Interviewer: The target is precorrin-2 dehydrogenase from Enterococcus.

Target sequence: MYPIMIDIKQFPVIVFGGGKIATRKVRQLVKEAARPMVIAPDLTEELEDLLRHDKITAQKRPFKAGDTTSYTFVFICTNDSAVNQQILEETTAEQFVNDTTKQERSNFFNLAIVEKKGFKIAISSQGSSPTKTKQLKQKIEKLIENEEA

Starting minibinder: GILVIGIPTPRPPEDYITILITQTDDDGEISWILLFIRRDGSEVVELSFRASPAQERLAEKIVRLVAQ

Predicted starting complex, target first:
């Protein structure tokens, strides 16, 4: 995989789902100053707090056809595989789609990230095991800690 | 802020590790080093934008770490 930097606040983002997985993704997006639209029947308390503080927008309902229209980034985080499939099927090649329930359906992915001492370091390791990637991440974390002196 | 994501490539080089070192300063200005490091240590390609001496030193150490 090739790493890219996105100024995500400039793009419309939609998240389908209101559970733990969706909450983690929304937290990451809000940290980077995005204000996603969240569509789910129910929201976690953290998502409700973000909505109350105007950090996200939301519609408390299930997915319906046409919901992905005009969004550049689409996160699929529901616990219903039939709904996830319906969402994926309406997306186009011009959209960035992450299906957190089936990674083979996604056209972009999270990378291993080290964030320390003002650095953000992304690691993309084609053909490496998840274990080897995690070990490299840990070694880079130690390297940064030893260099700040 | 800046979100860093991975995109698939049509011809991924399975024998490379890719490292992106990025910083954002207090004015919102971005600097980066992008490393392509062959696993056998035979090749390193570096691309950069406004890279600081601290980023260059970190890049050199990461290259050595990967080559071990």
């Amino acid at each position: 995989m090739y790493p890219i930097m996105i100024d995500i606040k400039q793009f419309p983002v939609i998240v389908f789902g209101g559970g733990k997985i969706a909450t983690r993704k929304v937290r990451q997006l809000v940290k980077e100053a995005a204000r996603p639209m969240v569509i789910a029947p129910d929201l976690t308390e953290e998502l409700e707090d973000l909505l109350r503080h105007d950090k996200i927008t939301a519609q408390k309902r299930p997915f319906k056809a046409g919901d992905t229209t005009s969004y550049t980034f689409v996160f699929i985080c529901t616990n219903d595989s039939a709904v996830n499939q319906q969402i994926l099927e309406e997306t186009t090649a011009e959209q960035f789609v992450n299906d957190t329930t089936k990674q083979e359906r996604s056209n972009f992915f999270n990378l291993a990230i080290v964030e320390k001492k003002g650095f953000k370091i992304a690691i993309s390791s084609q053909g490496s095991s998840p274990t080897k990637t995690k070990q490299l991440k840990q070694k880079i974390e130690k390297l940064i800690e030893n260099e700040e002196a | 802020g800046i979100l860093v994501i991975g995109i698939p490539t049509p011809r991924p080089p399975e024998d490379y590790i890719t490292i992106l070192i990025t910083q954002t300063d207090d004015d919102g200005e971005i600097s980066w080093i992008l490393l392509f490091i062959r696993r056998d240590g035979s090749e390193v390609v570096e691309l950069s934008f406004r890279a600081s001496p601290a980023q260059e030193r970190l890049a050199e150490k990461i290259v050595r770490l990967v080559a071990q």

All structures and binding effects here are predictions from modelled interfaces, not measurements.

The first design changes the binder's glutamine 23 to methionine and arginine 39 to aspartate. How is it predicted to fare against its parent, the starting sequence?

Designer: About equally. Met23 keeps glutamine's contact with target Phe119 and adds Gly118. Arg39, in a loop, hydrogen-bonds to target Ser125, Ser128 and the Gln126 backbone, whereas the short aspartate makes no lasting contact. Either those bonds matter little or the changes offset each other. The parent stays.

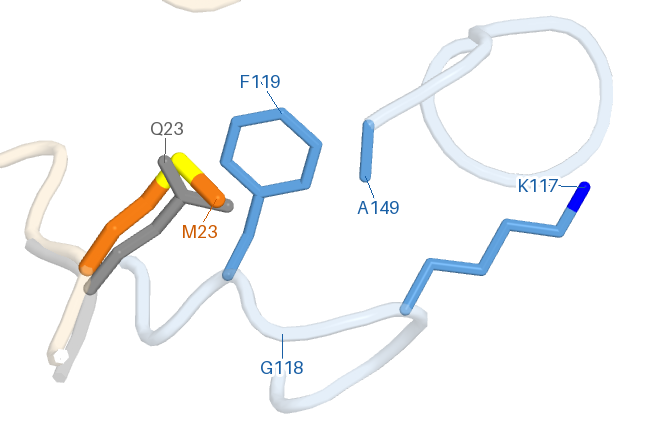
Glutamine 23 to methionine near target Gly118 and Phe119, with the old side chain gray, the new one orange and target residues blue. In every panel, a dashed line is a polar contact in that particular model; the text goes by what most predictions agree on, which may be fewer bonds.

Interviewer: What affinity change is expected from isoleucine 7 to valine with glutamine 23 to methionine?

Designer: None to speak of. Position 7, in the binder's first strand, keeps its backbone hydrogen bond to target Tyr2. The smaller valine loses the packing against that tyrosine but still meets target Ile4, and Met23 again reaches Gly118. Neither change is kept.

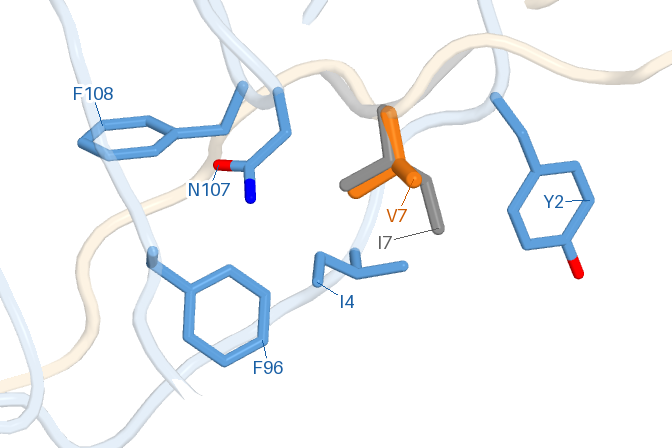
Isoleucine 7 to valine, with target Tyr2 and Ile4.

Interviewer: Is predicted binding preserved, improved or reduced following leucine 3 to tyrosine, phenylalanine 36 to isoleucine and isoleucine 62 to methionine?

Designer: Preserved, so the parent stands. Tyr3 retains leucine's contacts with target Ile6 and Ile8, reaches Gln28, Leu29 and Glu32, and hydrogen-bonds to Asn110. Meanwhile, Ile36 loses target Tyr2, and Met62, in the helix, trades target Ile140 for Ile121. The gains and losses may cancel.

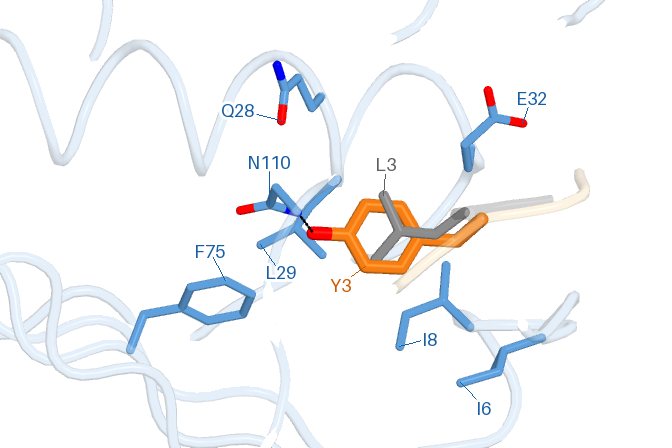
Leucine 3 to tyrosine, with target Ile8, Gln28, Leu29, Glu32 and Asn110.

Interviewer: How do leucine 20 to glutamate, isoleucine 21 to methionine and leucine 58 to arginine fare together?

Designer: Far worse in the prediction, with no reliable binding pose. In the parent's second strand, Leu20 rests on target Pro3 and Met5, and Ile21 on Phe119 and Ile121. The helix's Leu58 meets target Phe119, Leu143 and Ile144. Putting charges against such nonpolar surfaces is probably costly, though no single change can be blamed.

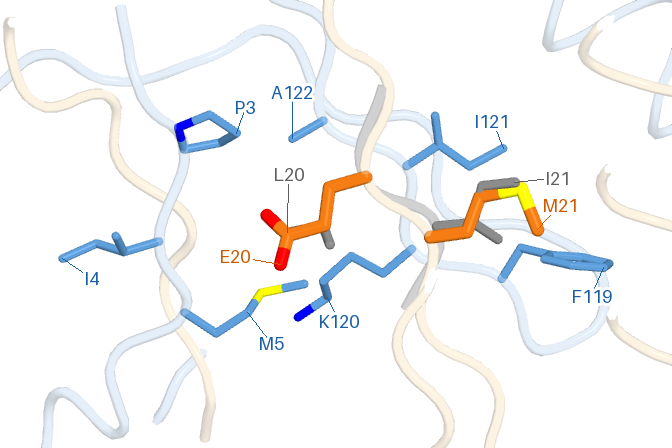
Leucine 20 to glutamate and isoleucine 21 to methionine, with target Pro3, Met5, Phe119 and Ile121.

Interviewer: What should isoleucine 2 to tyrosine, phenylalanine 36 to isoleucine and leucine 65 to serine do to affinity?

Designer: Very little is predicted, and none is retained. Tyr2, in the binder's opening loop, keeps its backbone bonds to target Glu32 and Lys120 and its packing on Met5, while exchanging contact with Asp7 for packing on Lys120. Ile36 and Ser65 only graze their former partners, target Tyr2 and Lys139, suggesting those contacts are secondary.

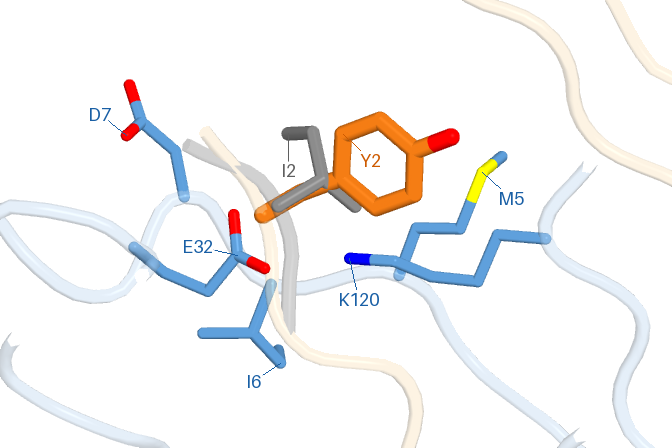
Isoleucine 2 to tyrosine, with target Met5, Asp7, Glu32 and Lys120.

Interviewer: Does modelled binding hold, rise or fall with threonine 18 to asparagine and isoleucine 19 to methionine?

Designer: It falls. Asn18 keeps the backbone pairing with target Ser124 but swaps packing on Pro3 for a hydrogen bond to the Met1 backbone. Met19 reaches beyond target Ile123 to Leu136 and Ile140, while binder Val66 loses Leu136. Both original residues are beta-branched, a shape that favors strands, so losing them may outweigh the added contacts.

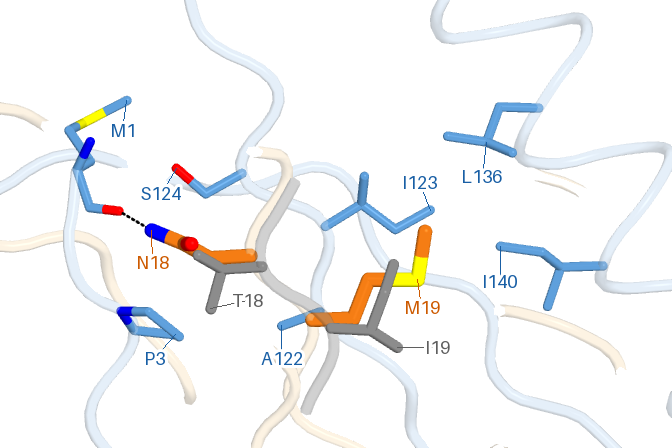
Threonine 18 to asparagine and isoleucine 19 to methionine, with target Met1, Pro3, Ile123 and Ser124.

Interviewer: How does a design with glycine 1 to isoleucine and leucine 58 to tyrosine compare with the parent?

Designer: It is predicted to fare much worse. Ile1 still hydrogen-bonds to target Glu32, though no longer backbone to backbone. Tyr58 keeps leucine's three partners and adds target Glu147, but binder Ile21 loses target Phe119. The larger ring may crowd that patch, although the change at position 1 could also contribute.

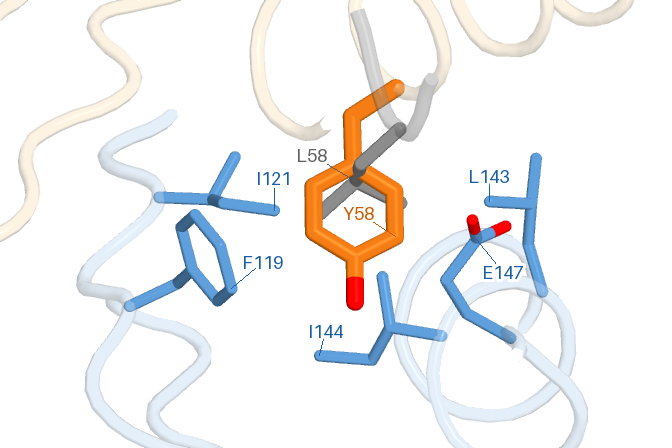
Leucine 58 to tyrosine, with target Phe119, Leu143, Ile144 and Glu147.

Interviewer: What is the expected affinity change for isoleucine 21 to methionine with glutamine 55 to asparagine?

Designer: A large decrease, and the model cannot place the binder with confidence. In the parent, both Ile21 and the helix's Gln55 lie against target Phe119. Flexible methionine and shorter asparagine may support that ring poorly. Both designs containing Met21 lack a dependable pose, which casts suspicion on it without isolating it.

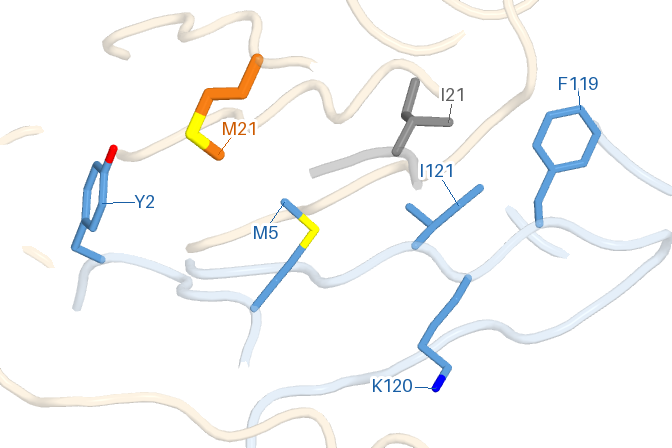
Isoleucine 21 to methionine, overlaid on the parent's pose, with target Phe119 and Ile121.

Interviewer: Is predicted binding maintained, strengthened or weakened by glutamate 14 to lysine and leucine 20 to glutamate?

Designer: Greatly weakened. Position 14, in a loop, only brushes target Gln126 with either charge. Glu20 retains the backbone bond to target Ala122 and contact with Met5, but loses Pro3. A carboxylate shielded from water on this nonpolar surface is the likelier problem, consistent with the earlier Glu20 design.

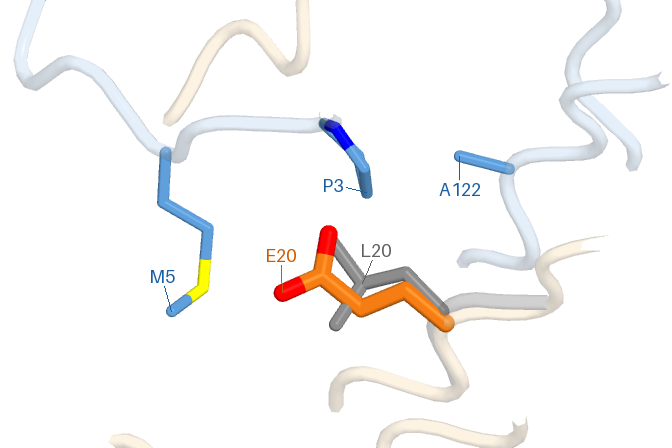
Leucine 20 to glutamate, with target Pro3, Met5 and Ala122.

Interviewer: How does the model rate isoleucine 2 to valine with proline 8 to alanine?

Designer: Worse than the parent. Val2 keeps its backbone bonds and target Met5, but no longer reaches Asp7. Pro8, just past the first strand, sits against target Phe109, while alanine loses that contact and merely skims Asn107. Proline may provide both a packing surface and a stiffer loop.

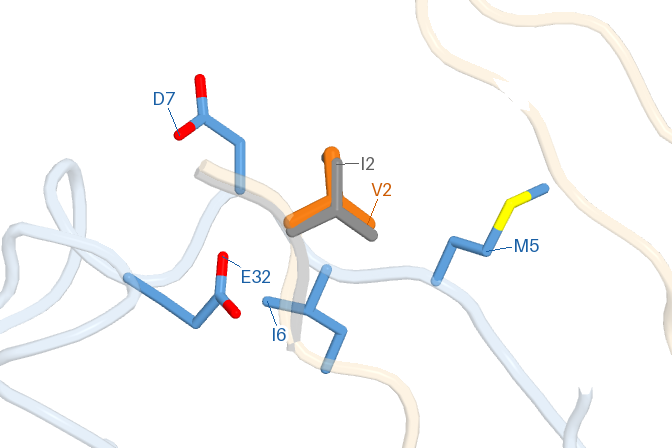
Isoleucine 2 to valine, with target Met5, Asp7 and Glu32.

Interviewer: What affinity change is predicted for glycine 6 to tryptophan with isoleucine 30 to valine?

Designer: A steep drop. Val30 settles against target Met5, which isoleucine hardly reaches. Trp6 keeps glycine's backbone bond to target Phe109 and adds packing with Met1, Tyr2, Pro3, Leu111 and Ser124. However, binder Thr18 and Leu20 both lose target Pro3. The bulky ring seems to displace existing packing, so glycine may be valuable for the room it leaves.

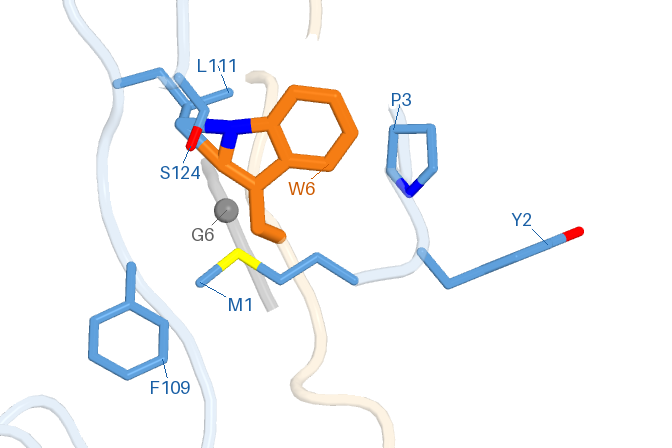
Glycine 6 to tryptophan, with target Tyr2, Pro3, Phe109 and Leu111.

Interviewer: Is modelled binding preserved, improved or reduced following leucine 3 to isoleucine, isoleucine 5 to serine and leucine 20 to isoleucine?

Designer: Sharply reduced. Ile5 in the parent pairs with target Ile4 and packs against Ile4, Ile6 and Phe108. Ser5 instead bonds to the target's Phe109 backbone, and binder Ile2 takes over Leu3's pairing with target Ile6. Ile3 moves toward target Ala122, and Ile20 loses Met5. The first strand appears to slip by one residue, perhaps because serine cannot anchor it.

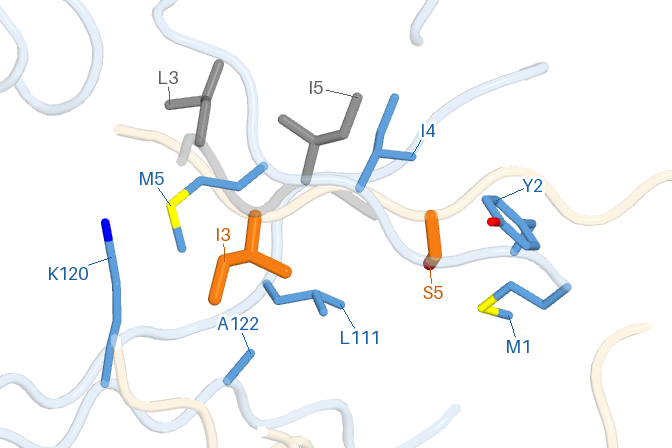
Isoleucine 5 to serine and leucine 3 to isoleucine, with the old binder overlaid on the new pose near target Ile4, Met5 and Ala122.

Interviewer: How do glycine 1 to arginine, isoleucine 5 to phenylalanine and threonine 9 to isoleucine fare?

Designer: Far worse, by prediction. Phe5 still touches target Ile4 but loses the backbone bond, along with Ile6 and Phe108. Arg1 gives up target Glu32, binder Ile2 loses its backbone bonds, and position 9 stays marginal. With the serine result, this suggests position 5 needs the right shape as well as hydrophobicity, though position 1 also changes here.

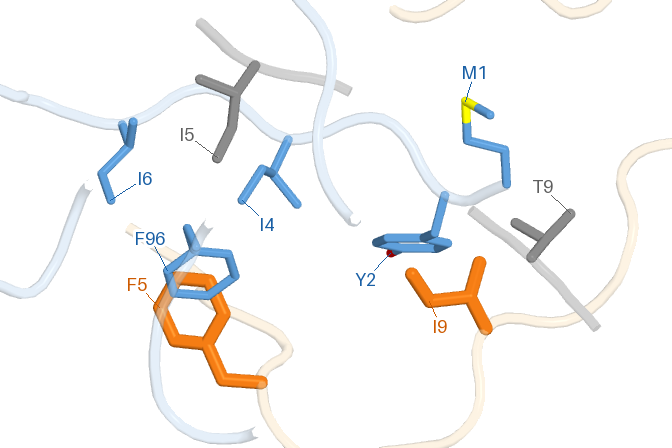
Isoleucine 5 to phenylalanine and threonine 9 to isoleucine, with the old binder overlaid on the new pose near target Tyr2, Ile4 and Ile6.

Interviewer: What happens to expected affinity with proline 12 to aspartate, tyrosine 16 to arginine and arginine 39 to glutamate?

Designer: It increases, and this design becomes the parent. Asp12 keeps proline's contact with target Gln126 and adds a hydrogen bond to the Met1 backbone. Arg16, like tyrosine, only skirts target Ser124 and Gln126. Glu39 retains just the Ser128 bond among arginine's partners. Acidic groups may suit the target's nearby amino terminus and Lys132, but the credit cannot be divided.

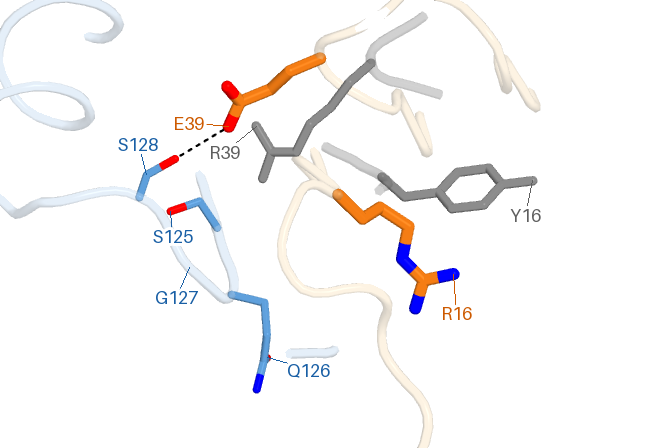
Arginine 39 to glutamate and tyrosine 16 to arginine, with target Ser125, Gln126 and Ser128.

Interviewer: On that parent, do proline 8 to glutamate and arginine 16 to lysine preserve, improve or reduce predicted binding?

Designer: They reduce it greatly, leaving no trustworthy pose. The parent's Pro8 nestles against target Asn107 and Phe109, whereas Arg16 makes only glancing contacts and lysine keeps its charge. Losing the rigid, nonpolar proline is the more plausible cause, in line with the alanine design.

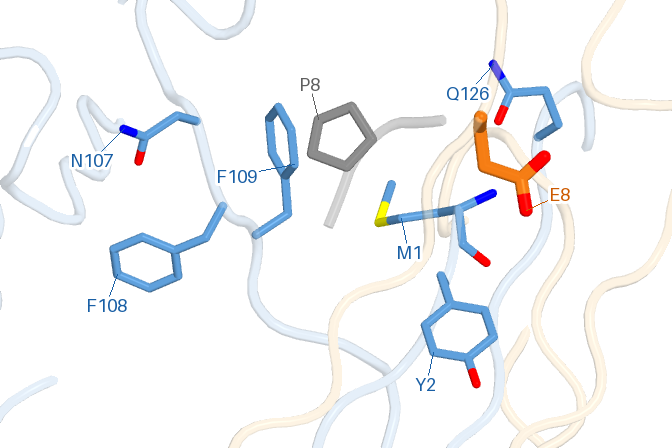
Proline 8 to glutamate, overlaid on the parent's pose, with target Asn107 and Phe109.

Interviewer: How does glutamate 14 to proline with glutamine 23 to methionine compare?

Designer: It is predicted to fare better, and both changes carry forward. Met23 extends from target Phe119 to Gly118 and Ala149. Pro14 gives up a backbone bond to target Gly127, yet may stiffen the loop, and binder Thr9 gains a bond to the target's Met1 backbone. Met23 appears in two earlier designs without a net gain, so the proline or the new background may matter.

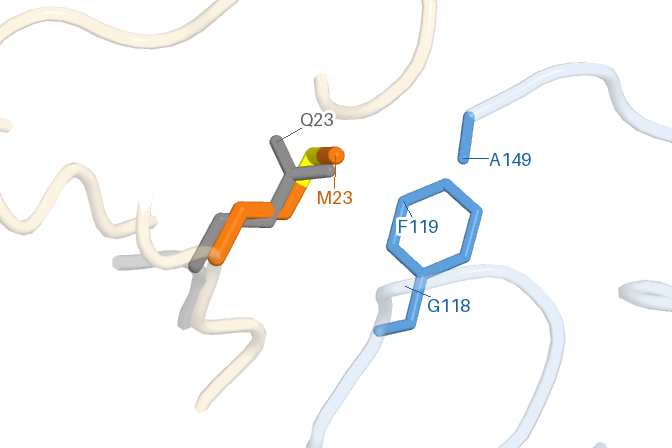
Glutamine 23 to methionine, with target Gly118, Phe119 and Ala149.

Interviewer: What affinity change is expected from proline 14 to threonine, isoleucine 17 to serine and valine 66 to tyrosine?

Designer: A decrease, so the parent stays. Ser17 replaces packing on target Ser125 with a hydrogen bond, and Tyr66 reaches target Leu136 more fully than valine. Thr14 remains peripheral, but binder Thr9 loses its bond to target Met1, and Ile19 loses target Ile123. A looser loop and second strand could explain this.

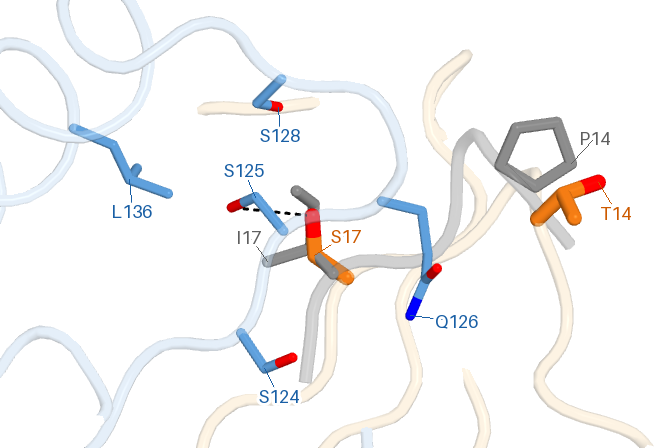
Isoleucine 17 to serine and proline 14 to threonine, with target Ser125, Gln126 and Leu136.

Interviewer: Is predicted binding preserved, improved or reduced following isoleucine 2 to tyrosine and leucine 47 to glutamate?

Designer: Improved, and both are kept. Tyr2 again trades target Asp7 for packing on Lys120, whose long side chain suits an aromatic ring, while binder Gly1 loses its bond to target Glu32. Position 47, in the fourth strand, has no persistent target contact either way. Since the earlier Tyr2 design only matches its parent, the contacts don't fully explain this gain.

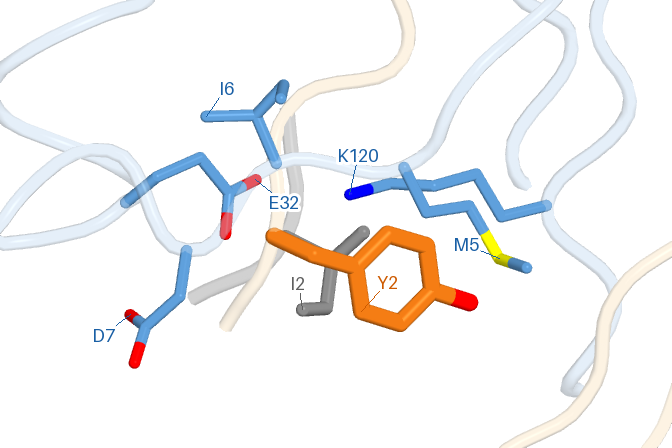
Isoleucine 2 to tyrosine, with target Met5, Glu32 and Lys120.

Interviewer: Which design is best overall?

Designer: That one, with a confidently modelled interface and predicted binding far better than the start. It carries Tyr2, Asp12, Pro14, Arg16, Met23, Glu39 and Glu47.

Final sequence: GYLVIGIPTPRDPPDRITILITMTDDDGEISWILLFIREDGSEVVEESFRASPAQERLAEKIVRLVAQ

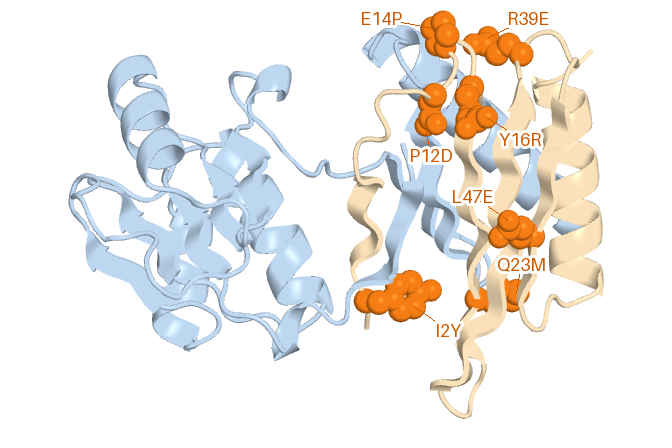
The whole final complex, with the target pale blue, the binder pale orange and side chains that differ from the start as orange spheres.

Interviewer: What does this target want from a binder?

Designer: The predictions favor two binder strands paired backbone to backbone with the target, one along its Tyr2 to Ile6, the other along Lys120 to Ser124. The first does best with branched Ile5, tiny Gly6 and rigid Pro8 just beyond. The second favors beta-branched Thr18, Ile19 and Ile21, with nonpolar Leu20 on target Pro3 and Met5. In the helix, Leu58 suits the hydrophobic patch around target Phe119.

Around that core, the favored combination includes aromatic Tyr2, Pro14 in the loop, Met23 beside target Phe119, and acidic Asp12 and Glu39, the latter forming a salt bridge with target Lys132 in the final model. These arrive in groups, so their separate contributions are uncertain. The predictions argue against charges on the nonpolar core, bulky rings at binder positions 5, 6 and 58, and extra contacts that come at the expense of the strands' fit.